# Side-chain swaps in a minibinder against an Alistipes acyl carrier protein

The target is an acyl carrier protein from Alistipes.

Target sequence: MFSKEQTVEKLTELLAGEFEVDAAEIAPESSLKDTFGLDSLDLVDVVVLIHQNFGIKLQGPDFAGIKTFGEFCNLIIAKLDEPKA

Starting minibinder sequence: SMSAADYEKYRVLLYAALRGVVEHGEPGLIDAIRFVYDIKDRYPDDDVRDLVRNTRRELRRDLAAQ

Structure prediction before any mutation:
Amino acid sequence: MFSKEQTVEKLTELLAGEFEVDAAEIAPESSLKDTFGLDSLDLVDVVVLIHQNFGIKLQGPDFAGIKTFGEFCNLIIAKLDEPKA
Amino acid sequence: SMSAADYEKYRVLLYAALRGVVEHGEPGLIDAIRFVYDIKDRYPDDDVRDLVRNTRRELRRDLAAQ
């Protein structure tokens, strides 16, 4: 099981690589829209990427209210903490 | 791995689903995600990831040409 810090590091690497962003520009306050250039269409790629790397099945409503990298990390951390088979 | 025939079939279907995201917002996103999970259950992860990435890029190129 990854620590919260390891999860953030992994997400930084994955999103930086997928969306071609300099990892040095990624911080908890970074806007998903402004820093990563993400729109609703890109969320489908994010869903696939997260499922492949964490086994988490994100749904459309999970993204409601998520605007920053830190908020997205908290979503993934919360999903990993869920007691689940 | 995903056959060339299956790839082309799902590329066409996925392109339509991704158009739904653009045209309908969150309801379209919900439907597209459901579709993607269905194909993820049947095909290798790398094939599905490539399909989704390439199809999204194709649609984005088409929209940018408008």
């Amino acid at each position: 099981m990854f620590s919260k810090e390891q999860t953030v590091e992994k997400l930084t690497e994955l999103l930086a690589g997928e969306f071609e962003v300099d990892a040095a520009e990624i911080a908890p306050e970074s806007s998903l829209k402004d820093t990563f250039g993400l729109d609703s269409l890109d969320l489908v790629d994010v869903v696939v990427l997260i499922h492949q790397n964490f086994g988490i099945k994100l749904q459309g409503p999970d993204f409601a209210g998520i605007k920053t990298f830190g908020e997205f990390c908290n979503l993934i951390i919360a999903k990993l903490d869920e007691p689940k088979a | 791995s995903m056959s060339a025939a299956d790839y082309e079939k799902y590329r066409v279907l996925l392109y339509a689903a991704l158009r739904g995201v653009v045209e309908h917002g969150e309801p379209g996103l919900i439907d597209a995600i459901r579709f993607v999970y269905d194909i993820k259950d049947r095909y290798p992860d790398d094939d599905v990831r490539d399909l989704v990435r390439n199809t999204r890029r194709e649609l984005r190129r088409d929209l940018a040409a408008q």

All structures and binding outcomes described here are computer predictions, not measurements.

## 1. Tyr37 to Arg

With binder Tyr37 swapped to Arg, the mutant is predicted to bind far more weakly than its parent, the starting design. On helix 2, the tyrosine lies against target Val47, His51, Lys57 and Leu58 and hydrogen-bonds to the Leu58 backbone. Arginine retains only the contact with target Lys57, bringing like charges together. Repulsion probably compounds the loss of the hydrogen bond.

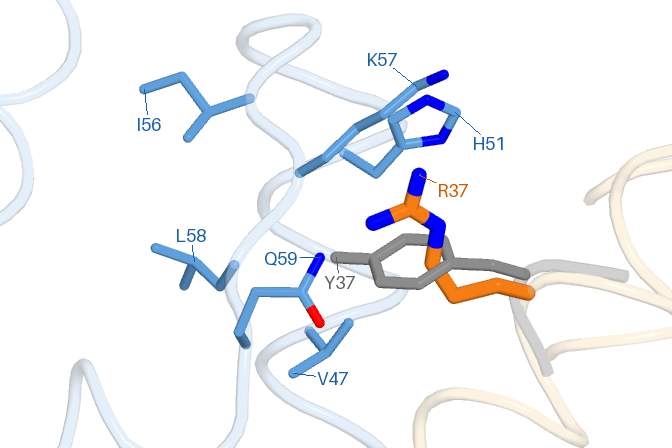
Tyr37 to Arg, with the old side chain in gray, the new one in orange, and target residues including Val47, His51, Lys57 and Leu58 in blue. In every panel, a dashed line is a polar contact in that particular model; the text goes by what most predictions agree on, which may be fewer bonds.

## 2. Leu18 to Val, Asp46 to His

When Leu18 becomes Val and Asp46 becomes His, predicted affinity drops sharply. Leu18, on helix 1, touches target Leu41 and Val44, whereas the shorter valine reaches only Leu41. On helix 3, His46 gives up a marginal contact with target Gln52. Lost hydrophobic contact is a plausible cause, although neither swap is tested alone.

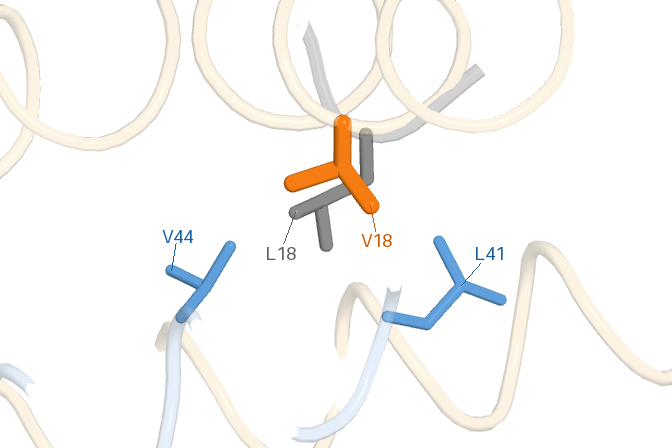
Leu18 to Val beside target Leu41 and Val44.

## 3. Tyr37 to Leu

Swapping Tyr37 to Leu produces weaker predicted binding. Leucine still meets target Val47 and Lys57, but loses His51 and cannot hydrogen-bond to the Leu58 backbone. The penalty is milder than with arginine, perhaps because leucine adds no repelling charge.

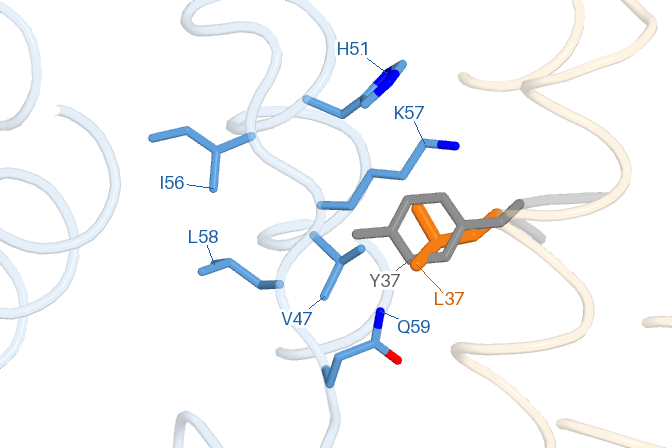
Tyr37 to Leu near target Val47, His51, Lys57 and Leu58.

## 4. Ile33 to Ser

Against the parent, the Ile33 to Ser mutant is expected to bind much more weakly. Ile33, on helix 2, rests against target Val47 and Gln59, while the small, polar serine only grazes Val47. This lone swap suggests that the site needs nonpolar bulk.

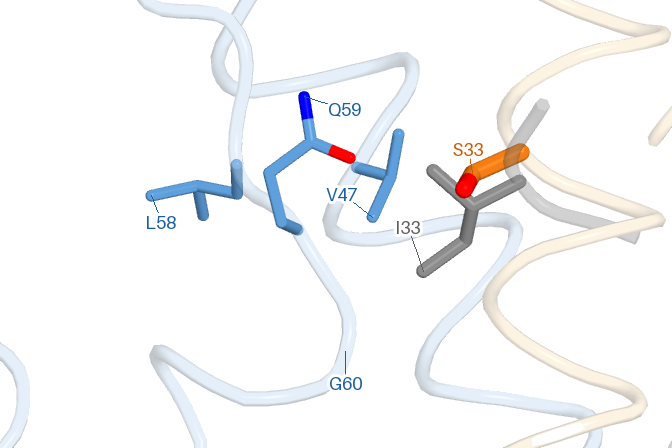
Ile33 to Ser with target Val47, Leu58, Gln59 and Gly60.

## 5. Arg56 to Lys

With Arg56 swapped to Lys, computed affinity goes up. From helix 3, either side chain lies along target Leu41 and Asp45 and forms salt bridges with target Asp42 and Asp45. A positive charge suits this acidic patch, but the unchanged contacts do not explain the preference for lysine. This mutant becomes the parent.

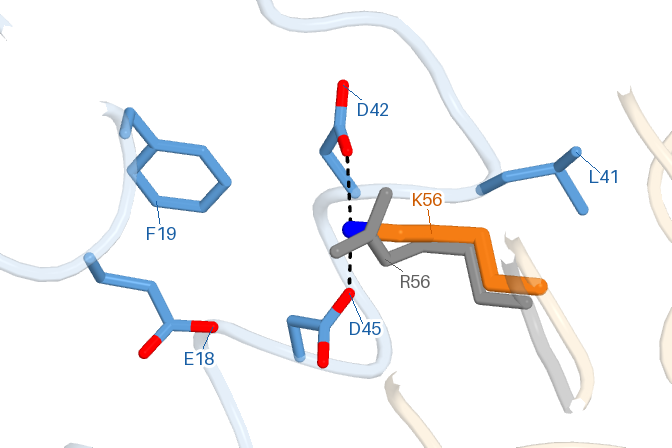
Arg56 to Lys near target Leu41, Asp42 and Asp45.

## 6. Val36 to Trp, Tyr37 to Phe, Arg53 to Asn

Together, Val36 to Trp, Tyr37 to Phe and Arg53 to Asn produce far weaker predicted binding. The mutant cannot be placed reliably on the target, so its contacts are unknown. Chemically, phenylalanine lacks the hydroxyl for bonding to target Leu58, asparagine lacks the charge for pairing with target Glu18, and tryptophan might crowd target Val44 and Val48. Any of these could contribute.

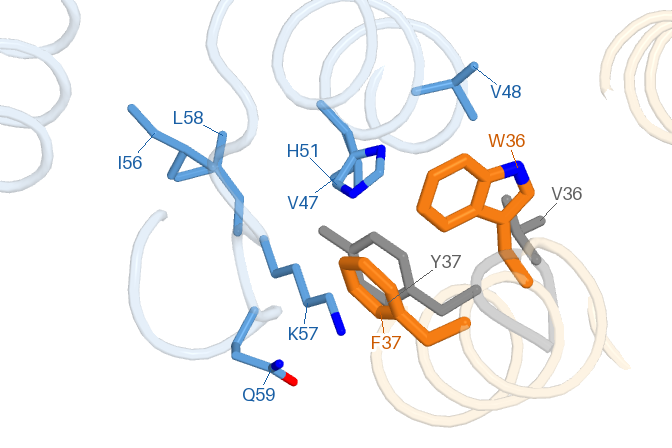
Tyr37 to Phe and Val36 to Trp with target Val47, Val48, His51 and Leu58.

## 7. Tyr37 to Leu with Lys56 present

Compared with the Lys56 parent, the Tyr37 to Leu mutant is again predicted to bind more weakly. Leucine now touches target His51 as well as Val47 and Lys57, but the bond to Leu58 is still missing. Binder Val36 settles against target Val44 and Val48, and binder Asp41 pairs with target Lys57, apparently without making up the loss.

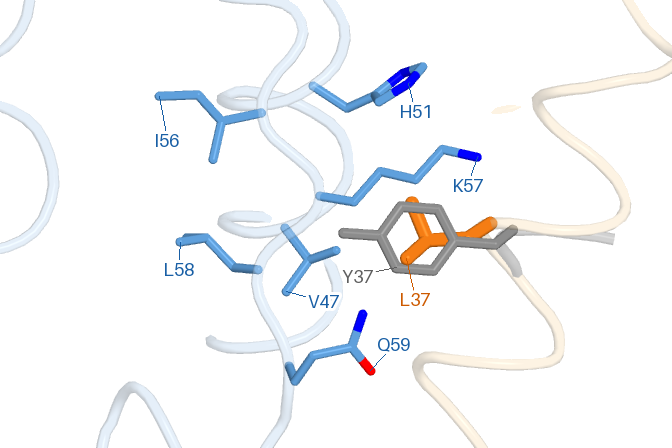
Tyr37 to Leu among target Val47, His51, Lys57 and Leu58.

## 8. Tyr10 to Gln, Asp31 to Asn, Lys40 to Leu

Under the swaps Tyr10 to Gln, Asp31 to Asn and Lys40 to Leu, modelled affinity rises. Binder positions 10 and 31 make no lasting target contact before or after. On helix 2, Leu40 stays against target Val48 and His51 but gives up lysine's hydrogen bond to the histidine, and binder Val48 gains contact with target Val48. A nonpolar residue may suit this patch, though the gain cannot be assigned to one swap. All three are carried forward.

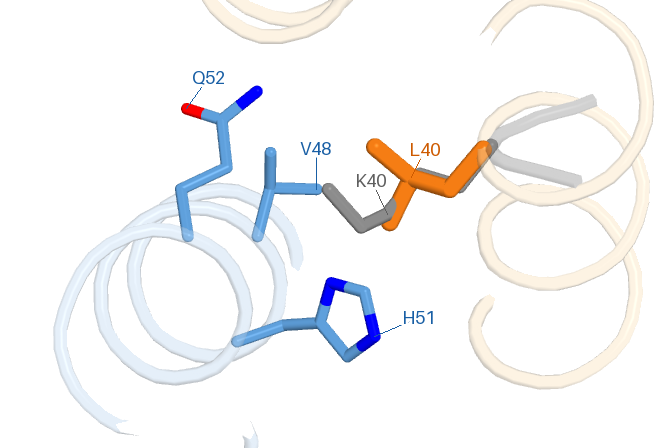
Lys40 to Leu beside target Val48, His51 and Gln52.

## 9. Val21 to Gln

The result of swapping Val21 to Gln is weaker predicted binding. The helix 1 valine sits against target Ser40 and Leu41; glutamine keeps the Leu41 contact and hydrogen-bonds to the Ser40 backbone. Elsewhere, helix 3 loses contacts with target Val48 and Leu49. The new bond may not repay the cost of removing a polar amide from water.

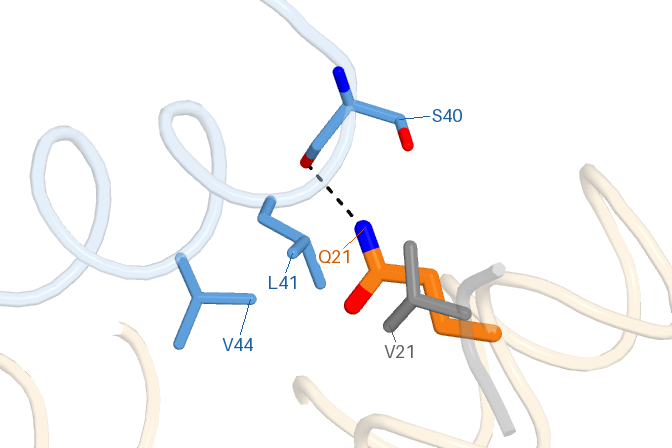
Val21 to Gln with target Ser40, Leu41 and Val44.

## 10. Leu18 to Ile, Glu26 to Gln, Ala32 to Met

Relative to the parent, the mutant with Leu18 to Ile, Glu26 to Gln and Ala32 to Met is predicted to bind far more weakly. Ile18 loses target Val44, as valine did, although Met32 now reaches it. Position 26 remains peripheral, and binder Ile30 parts from target Pro61. Side-chain shape at position 18 may matter, but the other swaps could share responsibility.

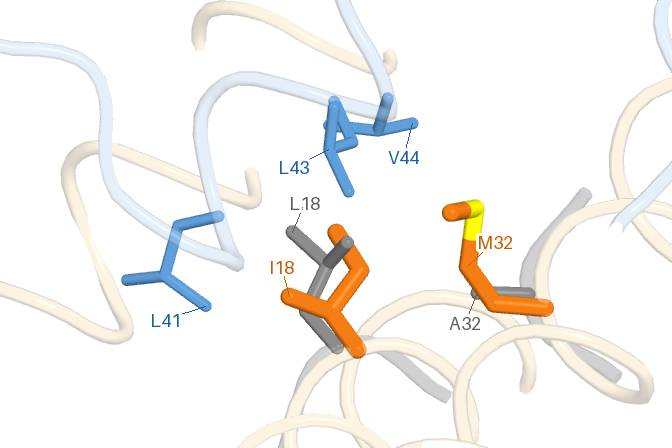
Leu18 to Ile and Ala32 to Met near target Leu41, Leu43 and Val44.

## 11. Leu29 to His, Arg53 to Lys, Arg60 to Lys

With Leu29 to His, Arg53 to Lys and Arg60 to Lys, computed affinity falls steeply. The helix 3 lysines preserve the salt bridges, Lys53 with target Glu18 and Lys60 with target Asp39 and Asp42. His29, on helix 2, keeps target Leu43 and bonds to the Ser40 backbone but leaves Gly60, while binder Ile30 and Ile33 lose target Pro61 and Gln59, respectively. Disengagement from this target loop is a possible cause, though the histidine is not tested alone.

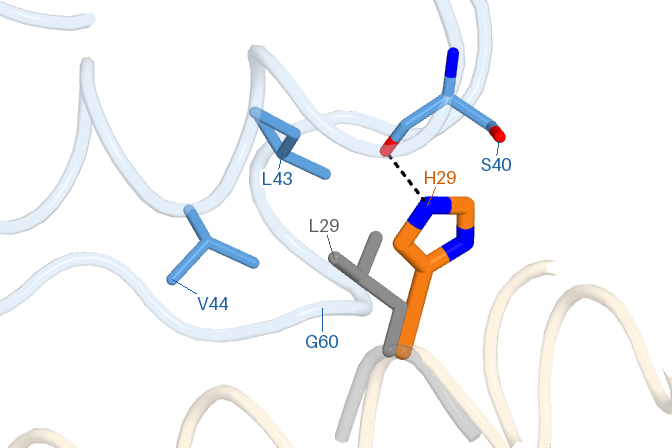
Leu29 to His with target Ser40, Leu43, Val44 and Gly60.

## 12. Leu29 to Val, Ile30 to Leu

Pairing Leu29 to Val with Ile30 to Leu yields weaker modelled binding. Leu29 spans target Leu43 and Gly60, whereas valine only brushes target Ser40 and Leu43. Position 30 shifts from target Pro61 to Gly60, and binder Ile33 loses target Gln59. Valine may be too short, but the two effects are not separated.

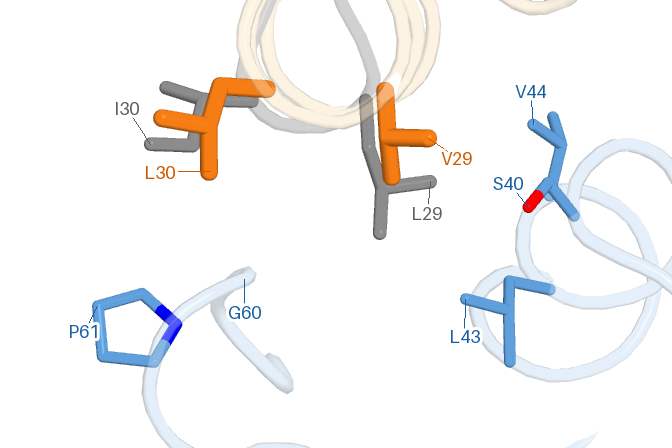
Leu29 to Val and Ile30 to Leu near target Ser40, Leu43, Gly60 and Pro61.

## 13. Leu18 to Ala, Tyr37 to Phe, Leu59 to Met

The mutant combining Leu18 to Ala, Tyr37 to Phe and Leu59 to Met is expected to bind more weakly than the parent. Ala18 loses target Val44 and scarcely reaches Leu41. Phe37 keeps target Val47, His51 and Lys57 but not the bond to Leu58. Met59, on helix 3, meets target Leu41 as leucine does, so the first two swaps are the likelier causes.

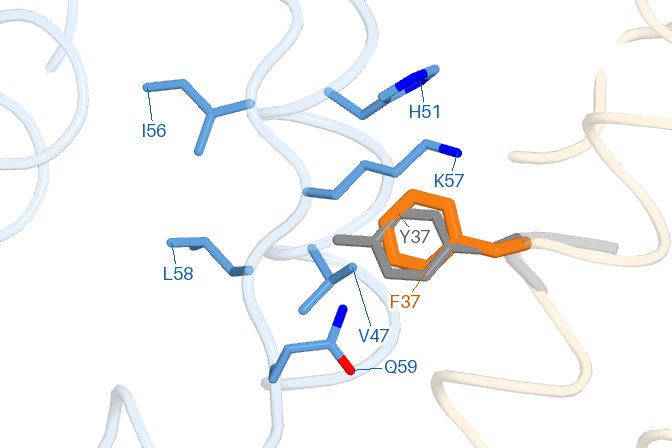
Tyr37 to Phe beside target Val47, His51, Lys57 and Leu58.

## 14. Leu18 to Arg, Tyr37 to Asn, Arg49 to Leu

Under Leu18 to Arg, Tyr37 to Asn and Arg49 to Leu, predicted affinity holds about steady. Arg18 maintains contact with target Val44, bonds to the Leu41 backbone and forms a salt bridge with target Asp45. Asn37 gives up target Val47 and His51 yet preserves the bond to Leu58. Binder Leu49, on helix 3, loses the salt bridge to target Glu18. Gains and losses may cancel, and the parent is retained.

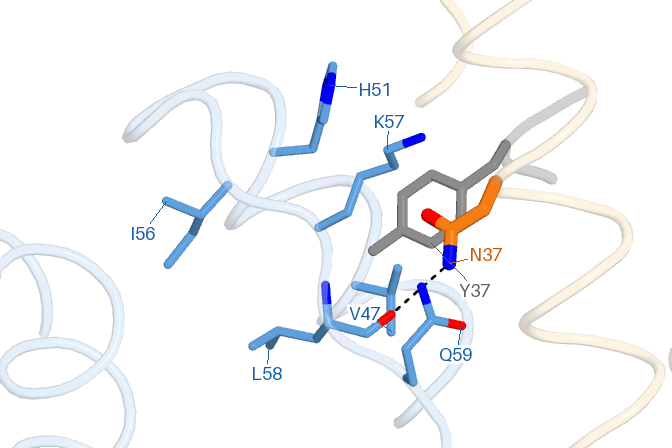
Tyr37 to Asn with target Val47, His51, Lys57 and Leu58.

## 15. Tyr37 to Asn, Val48 to Ile

Swapping binder Tyr37 to Asn and Val48 to Ile produces tighter predicted binding. Asn37 keeps the bond to the target Leu58 backbone and adds a backbone hydrogen bond with target Lys57 and a hydrogen bond to Gln59. Ile48, on helix 3, touches target Val48 as valine does. Binder Ile33 also reaches target Phe63, and binder Asp45 bonds to target His51 and the Gln52 backbone.

The richer hydrogen bonding plausibly outweighs the loss of the aromatic ring, although neither swap is isolated. Both pass into the new parent.

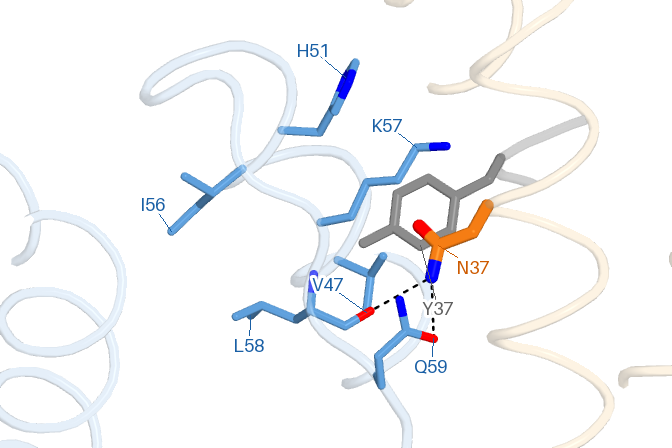
Tyr37 to Asn near target Lys57, Leu58 and Gln59.

## 16. Ile33 to Met, Asp45 to Ser, Arg53 to Asn

Against this parent, the mutant with binder Ile33 to Met, Asp45 to Ser and Arg53 to Asn is predicted to bind more weakly. Met33 keeps the isoleucine's partners and adds target Leu43, while position 53 is marginal before and after. Ser45 bonds to target Gln52 but loses the bonds to its backbone and to His51, and binder Asn37 loses its backbone bond with target Lys57. These polar losses may account for the decline.

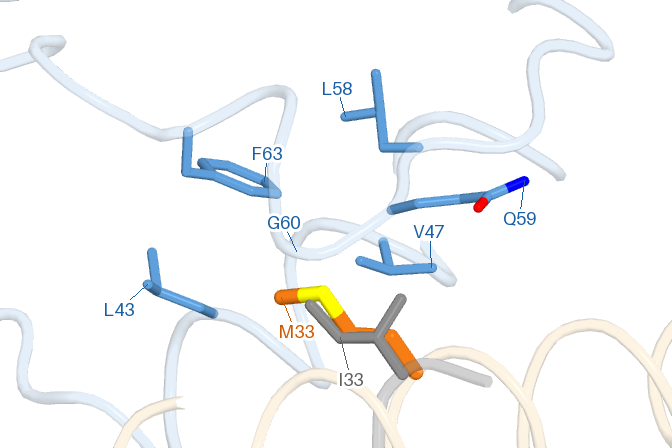
Ile33 to Met among target Leu43, Val47, Gln59 and Phe63.

## 17. Val36 to Thr

With Val36 swapped to Thr, computed affinity is essentially unchanged. The two similarly shaped side chains both meet target Val44 from helix 2. Binder Leu40 regains target Val48, while Asn37 loses its backbone bond with target Lys57. A hydroxyl appears tolerated without benefit, and the parent keeps valine.

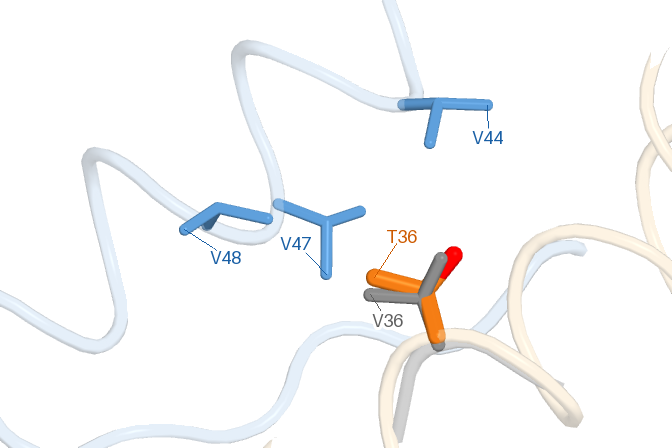
Val36 to Thr beside target Val44, Val47 and Val48.

## What the predictions favor

Mutant 15 is the best design overall and is predicted to bind far more tightly than the starting minibinder. It carries Tyr10 to Gln, Asp31 to Asn, Tyr37 to Asn, Lys40 to Leu, Val48 to Ile and Arg56 to Lys, and its interface is modelled with confidence.

Final sequence: SMSAADYEKQRVLLYAALRGVVEHGEPGLINAIRFVNDILDRYPDDDIRDLVRNTKRELRRDLAAQ

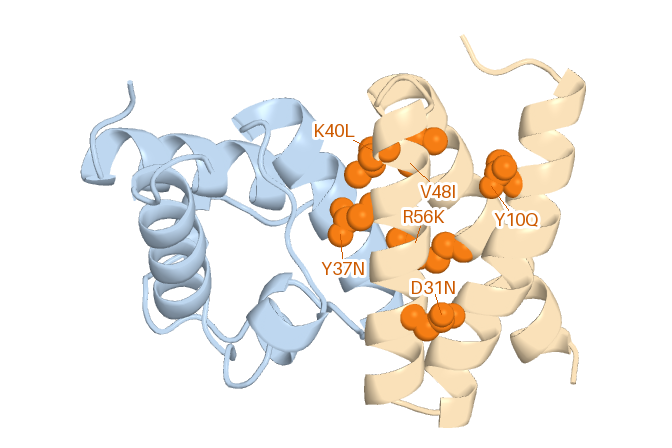
The final complex, with the target in pale blue, the binder in pale orange and side chains that differ from the start as orange spheres.

The predictions favor a nonpolar center. Binder Leu18, Val21, Leu29, Ile33, Val36, Ile48, Val52 and Leu59 cover the target helix bearing Leu41, Leu43, Val44, Val47 and Val48, with binder Leu40 against target His51. Position 33 appears to need hydrophobic bulk, and position 18 a side chain that reaches target Val44.

Around this center, the favored design places positive charge opposite the target's acids: binder Arg49 at target Glu18, Lys56 at target Asp42 and Asp45, and Arg60 at target Asp39 and Asp42. Binder Asp45 supplies hydrogen bonds to target His51 and Gln52. Position 37 fares best with a side chain that can bond to the target Leu58 backbone, as tyrosine and asparagine do.

The predictions most clearly disfavor Arg or Leu at binder position 37, Ser at 33 and Gln at 21, each tested alone. Combined swaps argue, less certainly, for avoiding Ala, Val or Ile at 18, His or Val at 29, and Phe at 37.